# Varying a minibinder against a MarR family regulator

The target is a MarR family transcriptional regulator from Pseudomonadota.

Target sequence: MLVSYVVLGNNAVTNRYIEKVYGMPVHAWSTLFAISMFPGIRAKEIKQLFPRPQNTISRAASLLDARGLIRQETSPTDAREKRLYITDKGAEILAEIRATSLERQEELFAPLDEAERETFFRLARKIADGPQLLTSRAMDPAGAETRERRDASA

Starting binder, 82 residues: MPEEFKEEFKKVAEVLEKYSDDPERVFRALMRIRRFALDLVMENPDMEEAAEEFDVGVKKVIELLDNGEIEKALELLKKLAQ

This is the structural model for those sequences.
């Protein structure tokens, strides 16, 4: 699919750079960005921002903390929920990655003029915000299981 | 605050009015509008200051909901949507 080719192509370039230069998987830097944008965000909130396996965010937070890029605060009254904050070191690293990412964005979209870029992102947002992105009637495993149960009962 | 952010608060207010007894649905709606702000800033760094102001509002709503103050959360959402 053409859309998949664009996403995978760009991801191959950007993820390789981030991993090689910063020793960081893509999930960790996007987690770092979310923490920077939303100081005090909790891990359960980050999990809702990204459609990823549940343990991916916990591992990303542990990596960032071990490197001194974030700090975690535990409430004395609710130790179950840590609030996440970027450190000065984390902010410096994120600023470097973002500057390079903006240069990459200009390279990637160079074939498109300003109006085409606006249209492209508007249409992508329209698809991304719809319920059909993460749920499906046509490819719902529950529908397949219901047919199997009915057949087995008969 | 940019008009598109006010519209996002309006959407959550509508969800809270309709689903006040479903806190997980309201939580998901709040996270969806945070995702909107995150994506916007990722694509356009000029929006970072506006997104920070937006998130101050989101955090206040989350705090009110965590404390069970549903009506105050709705009042704040409606104010932020203006």
């Amino acid at each position: 699919m053409l859309v998949s080719y664009v996403v995978l192509g760009n991801n191959a370039v950007t993820n390789r750079y981030i991993e090689k230069v910063y020793g960081m998987p893509v999930h960790a830097w996007s987690t770092l960005f979310a923490i920077s944008m939303f100081p005090g965000i909790r891990a359960k909130e980050i999990k809702q921002l990204f459609p990823r396996p549940q343990n991916t965010i916990s591992r990303a937070a542990s990596l960032l903390d071990a490197r001194g890029l974030i700090r975690q605060e535990t409430s004395p009254t609710d130790a179950r929920e840590k609030r996440l904050y970027i450190t000065d070191k984390g902010a410096e690293i994120l600023a470097e990655i973002r500057a390079t990412s903006l240069e990459r964005q200009e390279e990637l979209f160079a074939p498109l003029d300003e109006a085409e870029r606006e249209t492209f992102f508007r249409l992508a947002r329209k698809i991304a915000d719809g319920p059909q992105l993460l749920t499906s009637r046509a490819m719902d495993p529950a529908g397949a299981e219901t047919r199997e149960r009915r057949d087995a009962s008969a | 605050m940019p008009e598109e952010f006010k519209e996002e608060f309006k959407k959550v207010a509508e969800v809270l009015e309709k689903y006040s007894d479903d806190p997980e649905r309201v939580f998901r709606a709040l996270m969806r509008i945070r995702r909107f702000a995150l994506d916007l800033v990722m694509e356009n760094p000029d929006m970072e200051e506006a997104a920070e102001e937006f998130d101050v509002g989101v955090k206040k709503v989350i705090e009110l909901l965590d404390n069970g103050e549903i009506e105050k959360a709705l009042e704040l959402l409606k104010k932020l949507a203006q």

All structures and binding effects here are computed predictions, not laboratory measurements.

## 1. Binder position 8

The first variant has arginine in place of Glu8, a first-helix residue with no lasting target contact. The predicted verdict on binding: improved.

Arg8 forms a salt bridge with target Asp129, despite lying near the positive target Arg125. Binder Arg32 also gains hydrogen bonds to the backbone of target Ala128 and Gly130. These links probably outweigh the repulsion, and the variant becomes the baseline.

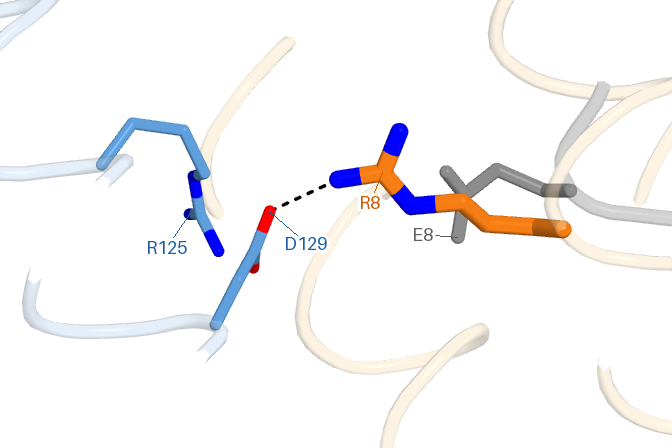
Arginine in place of Glu8 near target Arg125 and Asp129, with the old side chain gray, the new one orange and target residues blue. Here and below, any dashes link polar atoms that lie close in one sampled model; the description keeps to bonds found in a majority of the models.

## 2. Binder positions 35, 48 and 59

Asparagine goes in place of Arg35, tyrosine in place of Glu48 and arginine in place of Lys59. Arg35 and Lys59 hydrogen-bond to the backbone of target Leu49 and Pro39 respectively, while Glu48 pairs with target Arg98. Adding these changes should make binding far weaker.

The variant has no reliable modelled placement. Lost polar links could be responsible, but no single change can be blamed.

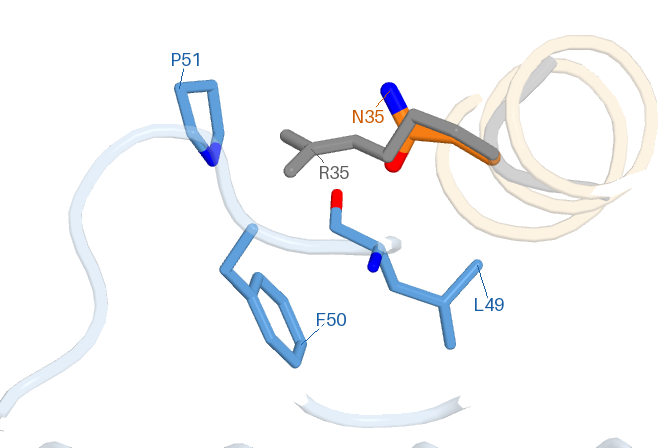
Asparagine in place of Arg35, with target Leu49, Phe50 and Pro51.

## 3. Binder position 41

Next comes leucine in place of Val41, a second-helix residue resting against target Phe33 and Met37. Judged against the baseline, it gives diminished predicted binding.

Leu41 touches Met37 and has a backbone hydrogen bond to target Arg98, but loses Phe33. Binder Asp39 and Glu48 also lose packing, suggesting that the longer side chain unsettles a close fit.

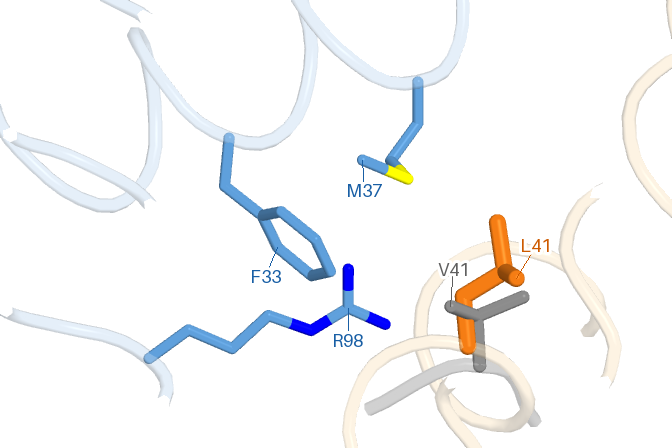
Leucine in place of Val41, with target Phe33, Met37 and Arg98.

## 4. Binder position 42

This variant has isoleucine in place of Met42, which lies against target Trp29 and Phe33. For binding, the change is predicted to be detrimental.

Ile42 retains only Phe33. Its stiffer, branched shape may fit poorly beside these rings.

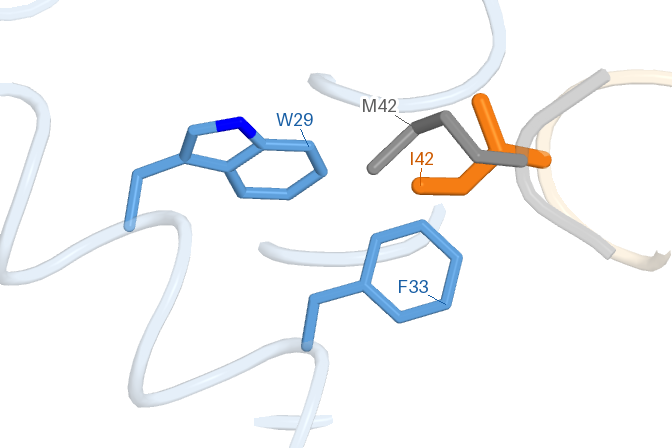
Isoleucine in place of Met42, with target Trp29 and Phe33.

## 5. Binder position 38

Glutamine goes in place of Leu38, which nestles among target Phe33, Met37, Phe38 and Phe50. Against the baseline, modelled binding comes out far worse.

No dependable complex emerges. Burying a polar amide in this oily pocket probably costs hydrogen bonds to water that nothing replaces.

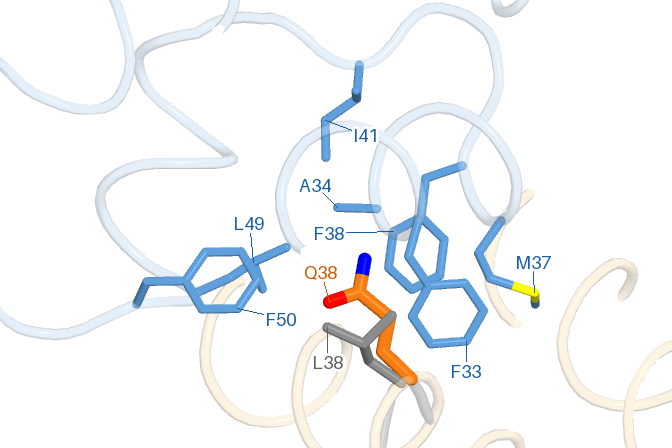
Glutamine in place of Leu38, overlaid on the baseline pose among target Phe33, Met37, Phe38 and Phe50.

## 6. Binder positions 32, 36 and 66

This variant combines histidine in place of Arg32, methionine in place of Phe36 and tryptophan in place of Asp66. Arg32 hydrogen-bonds to the target backbone from Ala128 to Gly130, Phe36 leans on target Arg125, and Asp66 pairs with target Arg42. Incorporating all three is expected to cut affinity sharply.

The binder's position becomes uncertain. Arginine's reach, a ring and a negative charge disappear together, and any could matter.

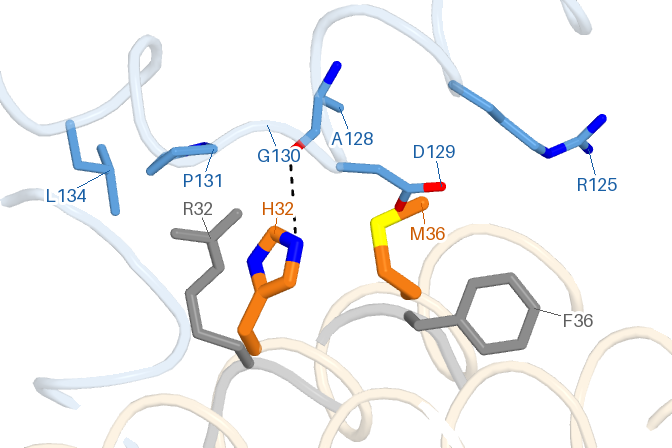
Histidine in place of Arg32 and methionine in place of Phe36, with target Arg125, Ala128, Asp129 and Gly130.

## 7. Binder positions 37, 38 and 39

Arginine goes in place of Ala37, lysine in place of Leu38 and glutamate in place of Asp39. Ala37 grazes target Phe38, Leu38 fills the hydrophobic pocket, and Asp39 pairs with target Arg125. The computed verdict on binding: much worsened.

No convincing arrangement is found. Given variant 5, a charge in the pocket is the likeliest cause, though it is not tested alone.

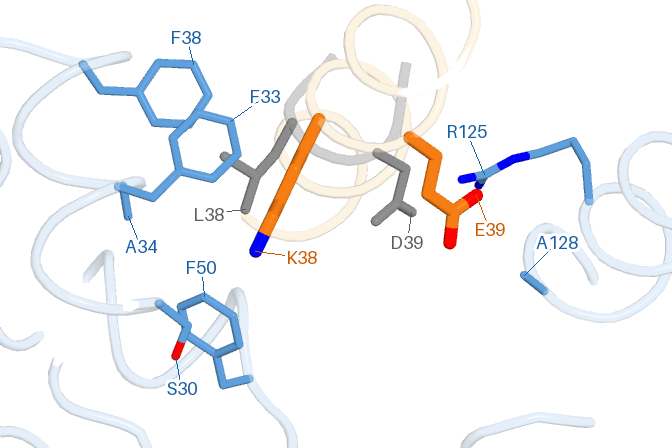
Lysine in place of Leu38 and glutamate in place of Asp39, overlaid on the baseline pose with target Phe33, Phe38, Phe50 and Arg125.

## 8. Binder positions 24, 35 and 48

Here asparagine is in place of Glu24, glutamate in place of Arg35 and arginine in place of Glu48. Glu24 has no regular target partner, Arg35 binds the backbone of target Leu49, and Glu48 touches target Met37 and Arg98. Adding this set should weaken binding greatly.

The model cannot place the binder with confidence. Plausibly, Glu35 cannot donate the old hydrogen bond and Arg48 repels Arg98, but their effects are inseparable.

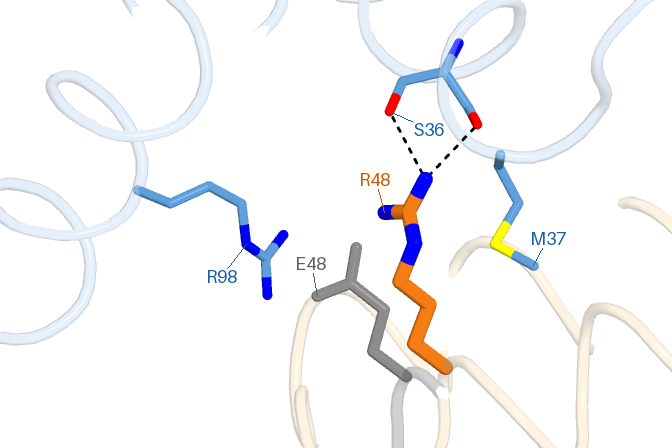
Arginine in place of Glu48, with target Ser36, Met37 and Arg98.

## 9. Binder positions 8, 43 and 62

Glutamate returns in place of Arg8, with phenylalanine in place of Glu43 and alanine in place of Ile62. Arg8 pairs with target Asp129, Glu43 meets target Phe121, and Ile62 brushes target Arg42 and Glu45. Relative to the baseline, predicted binding is greatly diminished.

Glu8 pairs with target Arg125 but sits near the like-charged Asp129. Phe43 meets target Gln105 instead of Phe121, Ala62 has no persistent contact, and binder Arg32 loses backbone bonds. Undoing variant 1 probably explains part of the decline.

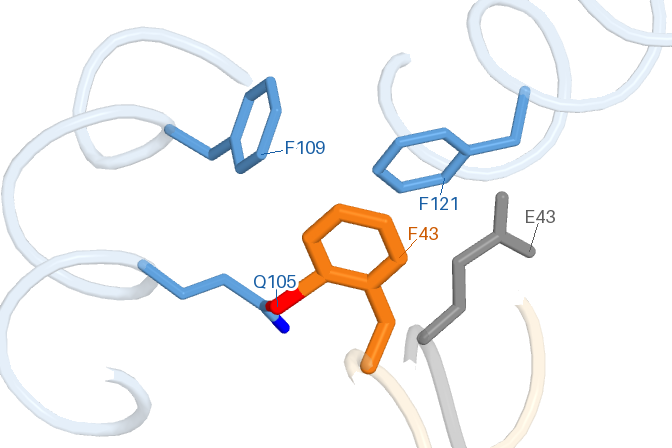
Phenylalanine in place of Glu43, with target Gln105, Phe109 and Phe121.

## 10. Binder position 39

Phenylalanine goes in place of Asp39, which forms a salt bridge with target Arg125. For binding, this is modelled as strongly detrimental.

Phe39 rests on target Ala128, and binder Glu43 takes over the salt bridge. Binder Arg32 loses its bonds to target Ala128 and Gly130. The bulky, uncharged ring appears to disrupt this polar network.

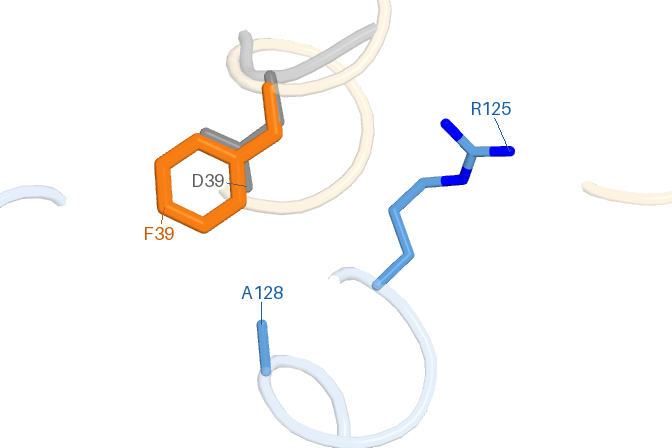
Phenylalanine in place of Asp39, with target Arg125 and Ala128.

## 11. Binder position 37

This variant has isoleucine in place of Ala37, which only skims target Phe38. Compared with the baseline, computed binding is better.

Ile37 sits against target Met37 and Phe38, probably filling space that alanine leaves empty. Binder Leu38 gains contact with target Leu49, while binder Arg34 loses target Ile41. This becomes the baseline.

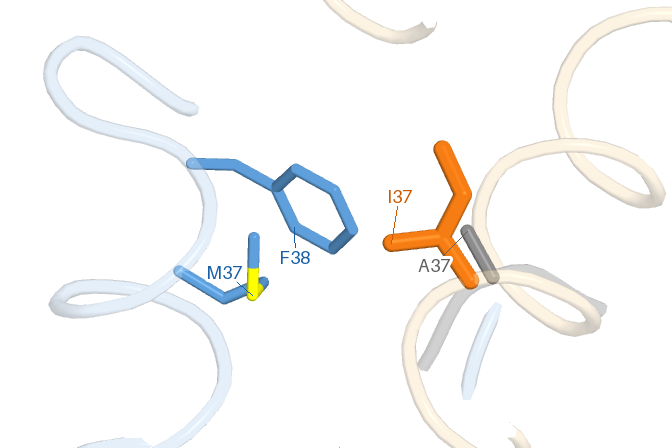
Isoleucine in place of Ala37, with target Met37 and Phe38.

## 12. Binder position 34

Glutamine goes in place of Arg34, which lies along target Phe38 and pairs with target Glu45. Incorporating it is predicted to reduce affinity steeply.

Gln34 still touches Phe38 but cannot form the salt bridge, so the charge seems important here.

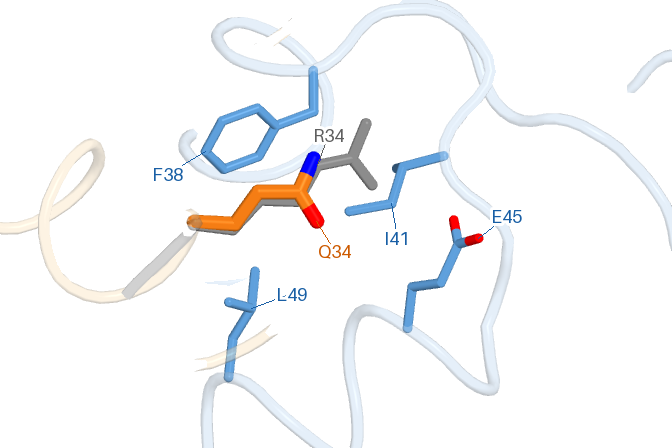
Glutamine in place of Arg34, with target Phe38, Ile41, Glu45 and Leu49.

## 13. Binder position 42

Now glycine is in place of Met42, the neighbor of target Trp29 and Phe33. The predicted verdict on binding: about steady.

Gly42 only grazes target Phe33, Arg98 and Leu102. Methionine's contacts thus seem dispensable, and isoleucine's penalty in variant 4 may reflect awkward shape more than lost contact. The baseline keeps Met42.

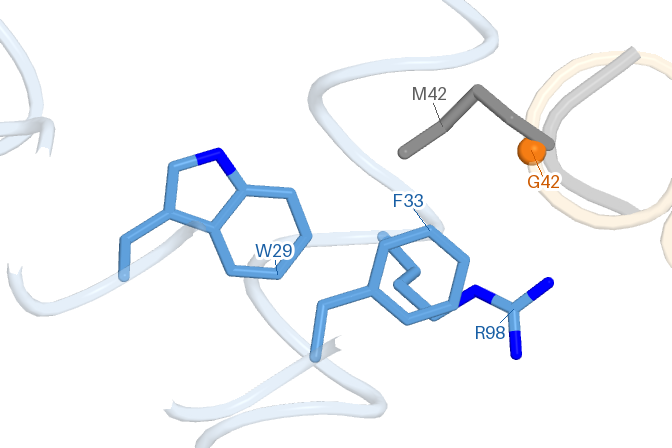
Glycine in place of Met42, with target Trp29, Phe33 and Arg98.

## 14. Binder positions 42, 52 and 61

Glycine in place of Met42 is joined by lysine in place of Glu52 and serine in place of Val61. Met42 touches target Trp29 and Phe33, Glu52 touches target Met37, and Val61 has no stable target contact. Together, these should make binding far weaker.

No trustworthy pose results. Since glycine alone is tolerated, the cause presumably involves the other changes or their combination.

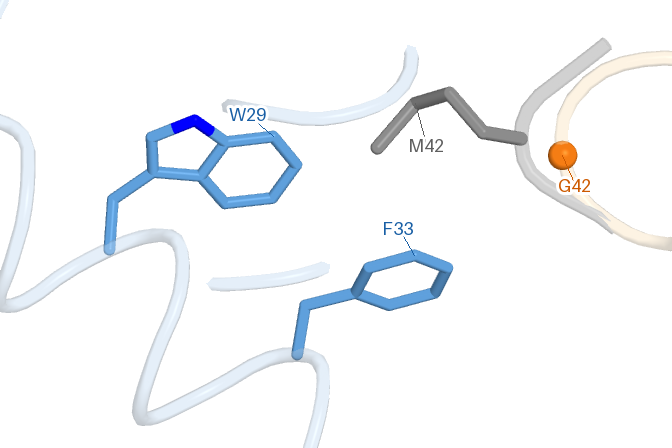
Glycine in place of Met42, overlaid on the baseline pose with target Trp29 and Phe33.

## 15. Binder positions 36, 51 and 52

Tyrosine goes in place of Phe36, glycine in place of Ala51 and lysine in place of Glu52. Phe36 lies against target Arg125, while Glu52 and, lightly, Ala51 touch target Met37. Judged against the baseline, the set confers improved predicted binding.

Tyr36, Gly51 and Lys52 keep those contacts, and Lys52 adds a hydrogen bond to the backbone of target Ser36, although binder Ile37 loses target Met37. The new bond may help, but credit is shared. Lys52 alone seems unlikely to explain variant 14. All three changes enter the baseline.

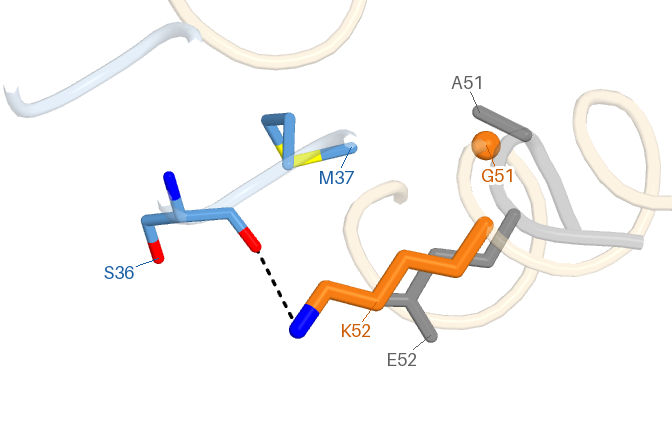
Lysine in place of Glu52 and glycine in place of Ala51, with target Ser36 and Met37.

## 16. Binder position 43

Arginine goes in place of Glu43, which rests against target Phe121. For binding, the change is predicted to be roughly neutral.

Arg43 keeps that contact, suggesting that it depends on the side chain's carbon stem more than its charge. Glu43 stays.

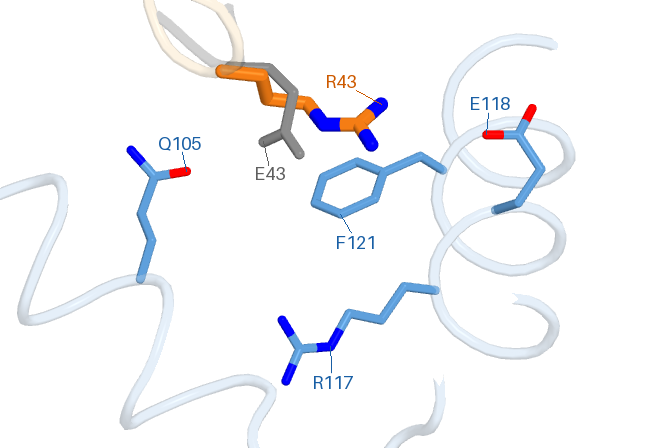
Arginine in place of Glu43, with target Gln105, Arg117, Glu118 and Phe121.

## 17. Binder position 36

This variant has glutamine in place of Tyr36, whose ring lies against target Arg125. Modelled binding is worse than the baseline's.

Gln36 hardly reaches Arg125, and binder Arg35 and Glu43 lose packing. A broad ring probably supports the target's arginine better than a flexible amide does.

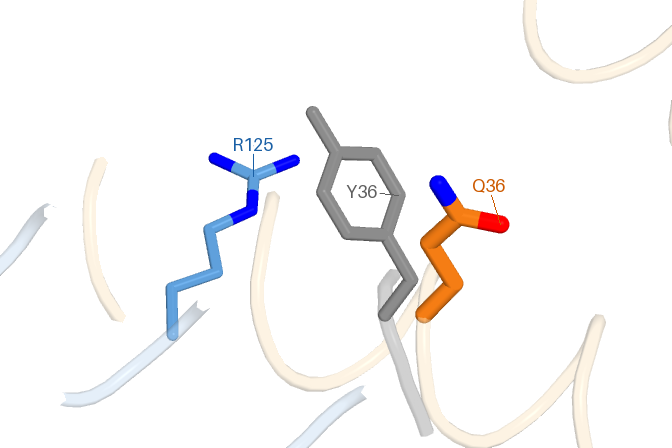
Glutamine in place of Tyr36, with target Arg125.

## What the target wants

The best design is variant 15, with a confidently modelled interface and far better predicted binding than the start. It carries Arg8, Tyr36, Ile37, Gly51 and Lys52.

Final binder: MPEEFKERFKKVAEVLEKYSDDPERVFRALMRIRRYILDLVMENPDMEEAGKEFDVGVKKVIELLDNGEIEKALELLKKLAQ

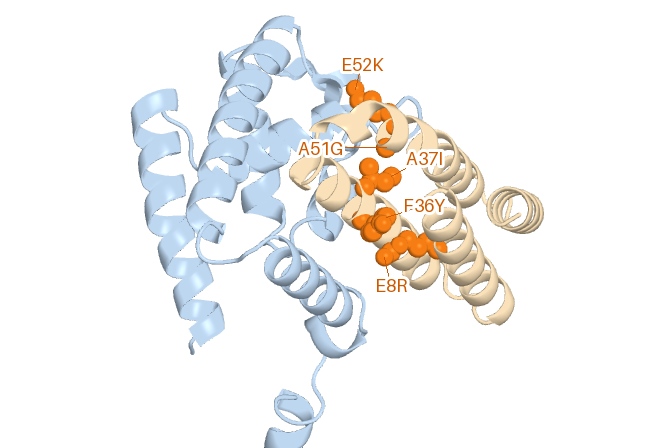
The final complex, with the target pale blue, the binder pale orange and side chains that differ from the start as orange spheres.

The predictions favor a hydrophobic center on the binder's second helix: Leu38 in the pocket of target Phe33, Met37, Phe38 and Phe50, flanked by Ile37 and the compact Val41. Around it they favor matched charges, with binder Arg34 facing target Glu45, Asp39 facing target Arg125 and Arg8 facing target Asp129, plus an aromatic ring at binder position 36.

Binder Arg32, Arg35, Lys52 and Lys59 bond to the target's backbone, while binder Glu48 and Asp66 pair with its arginines. These look worth keeping, though they are only changed in groups. Binder position 42 tolerates glycine, and position 43 either charge.

The predictions discourage polar or charged side chains at binder position 38, leucine at 41, isoleucine at 42, glutamine at 36, and removing the charge at 34 or 39.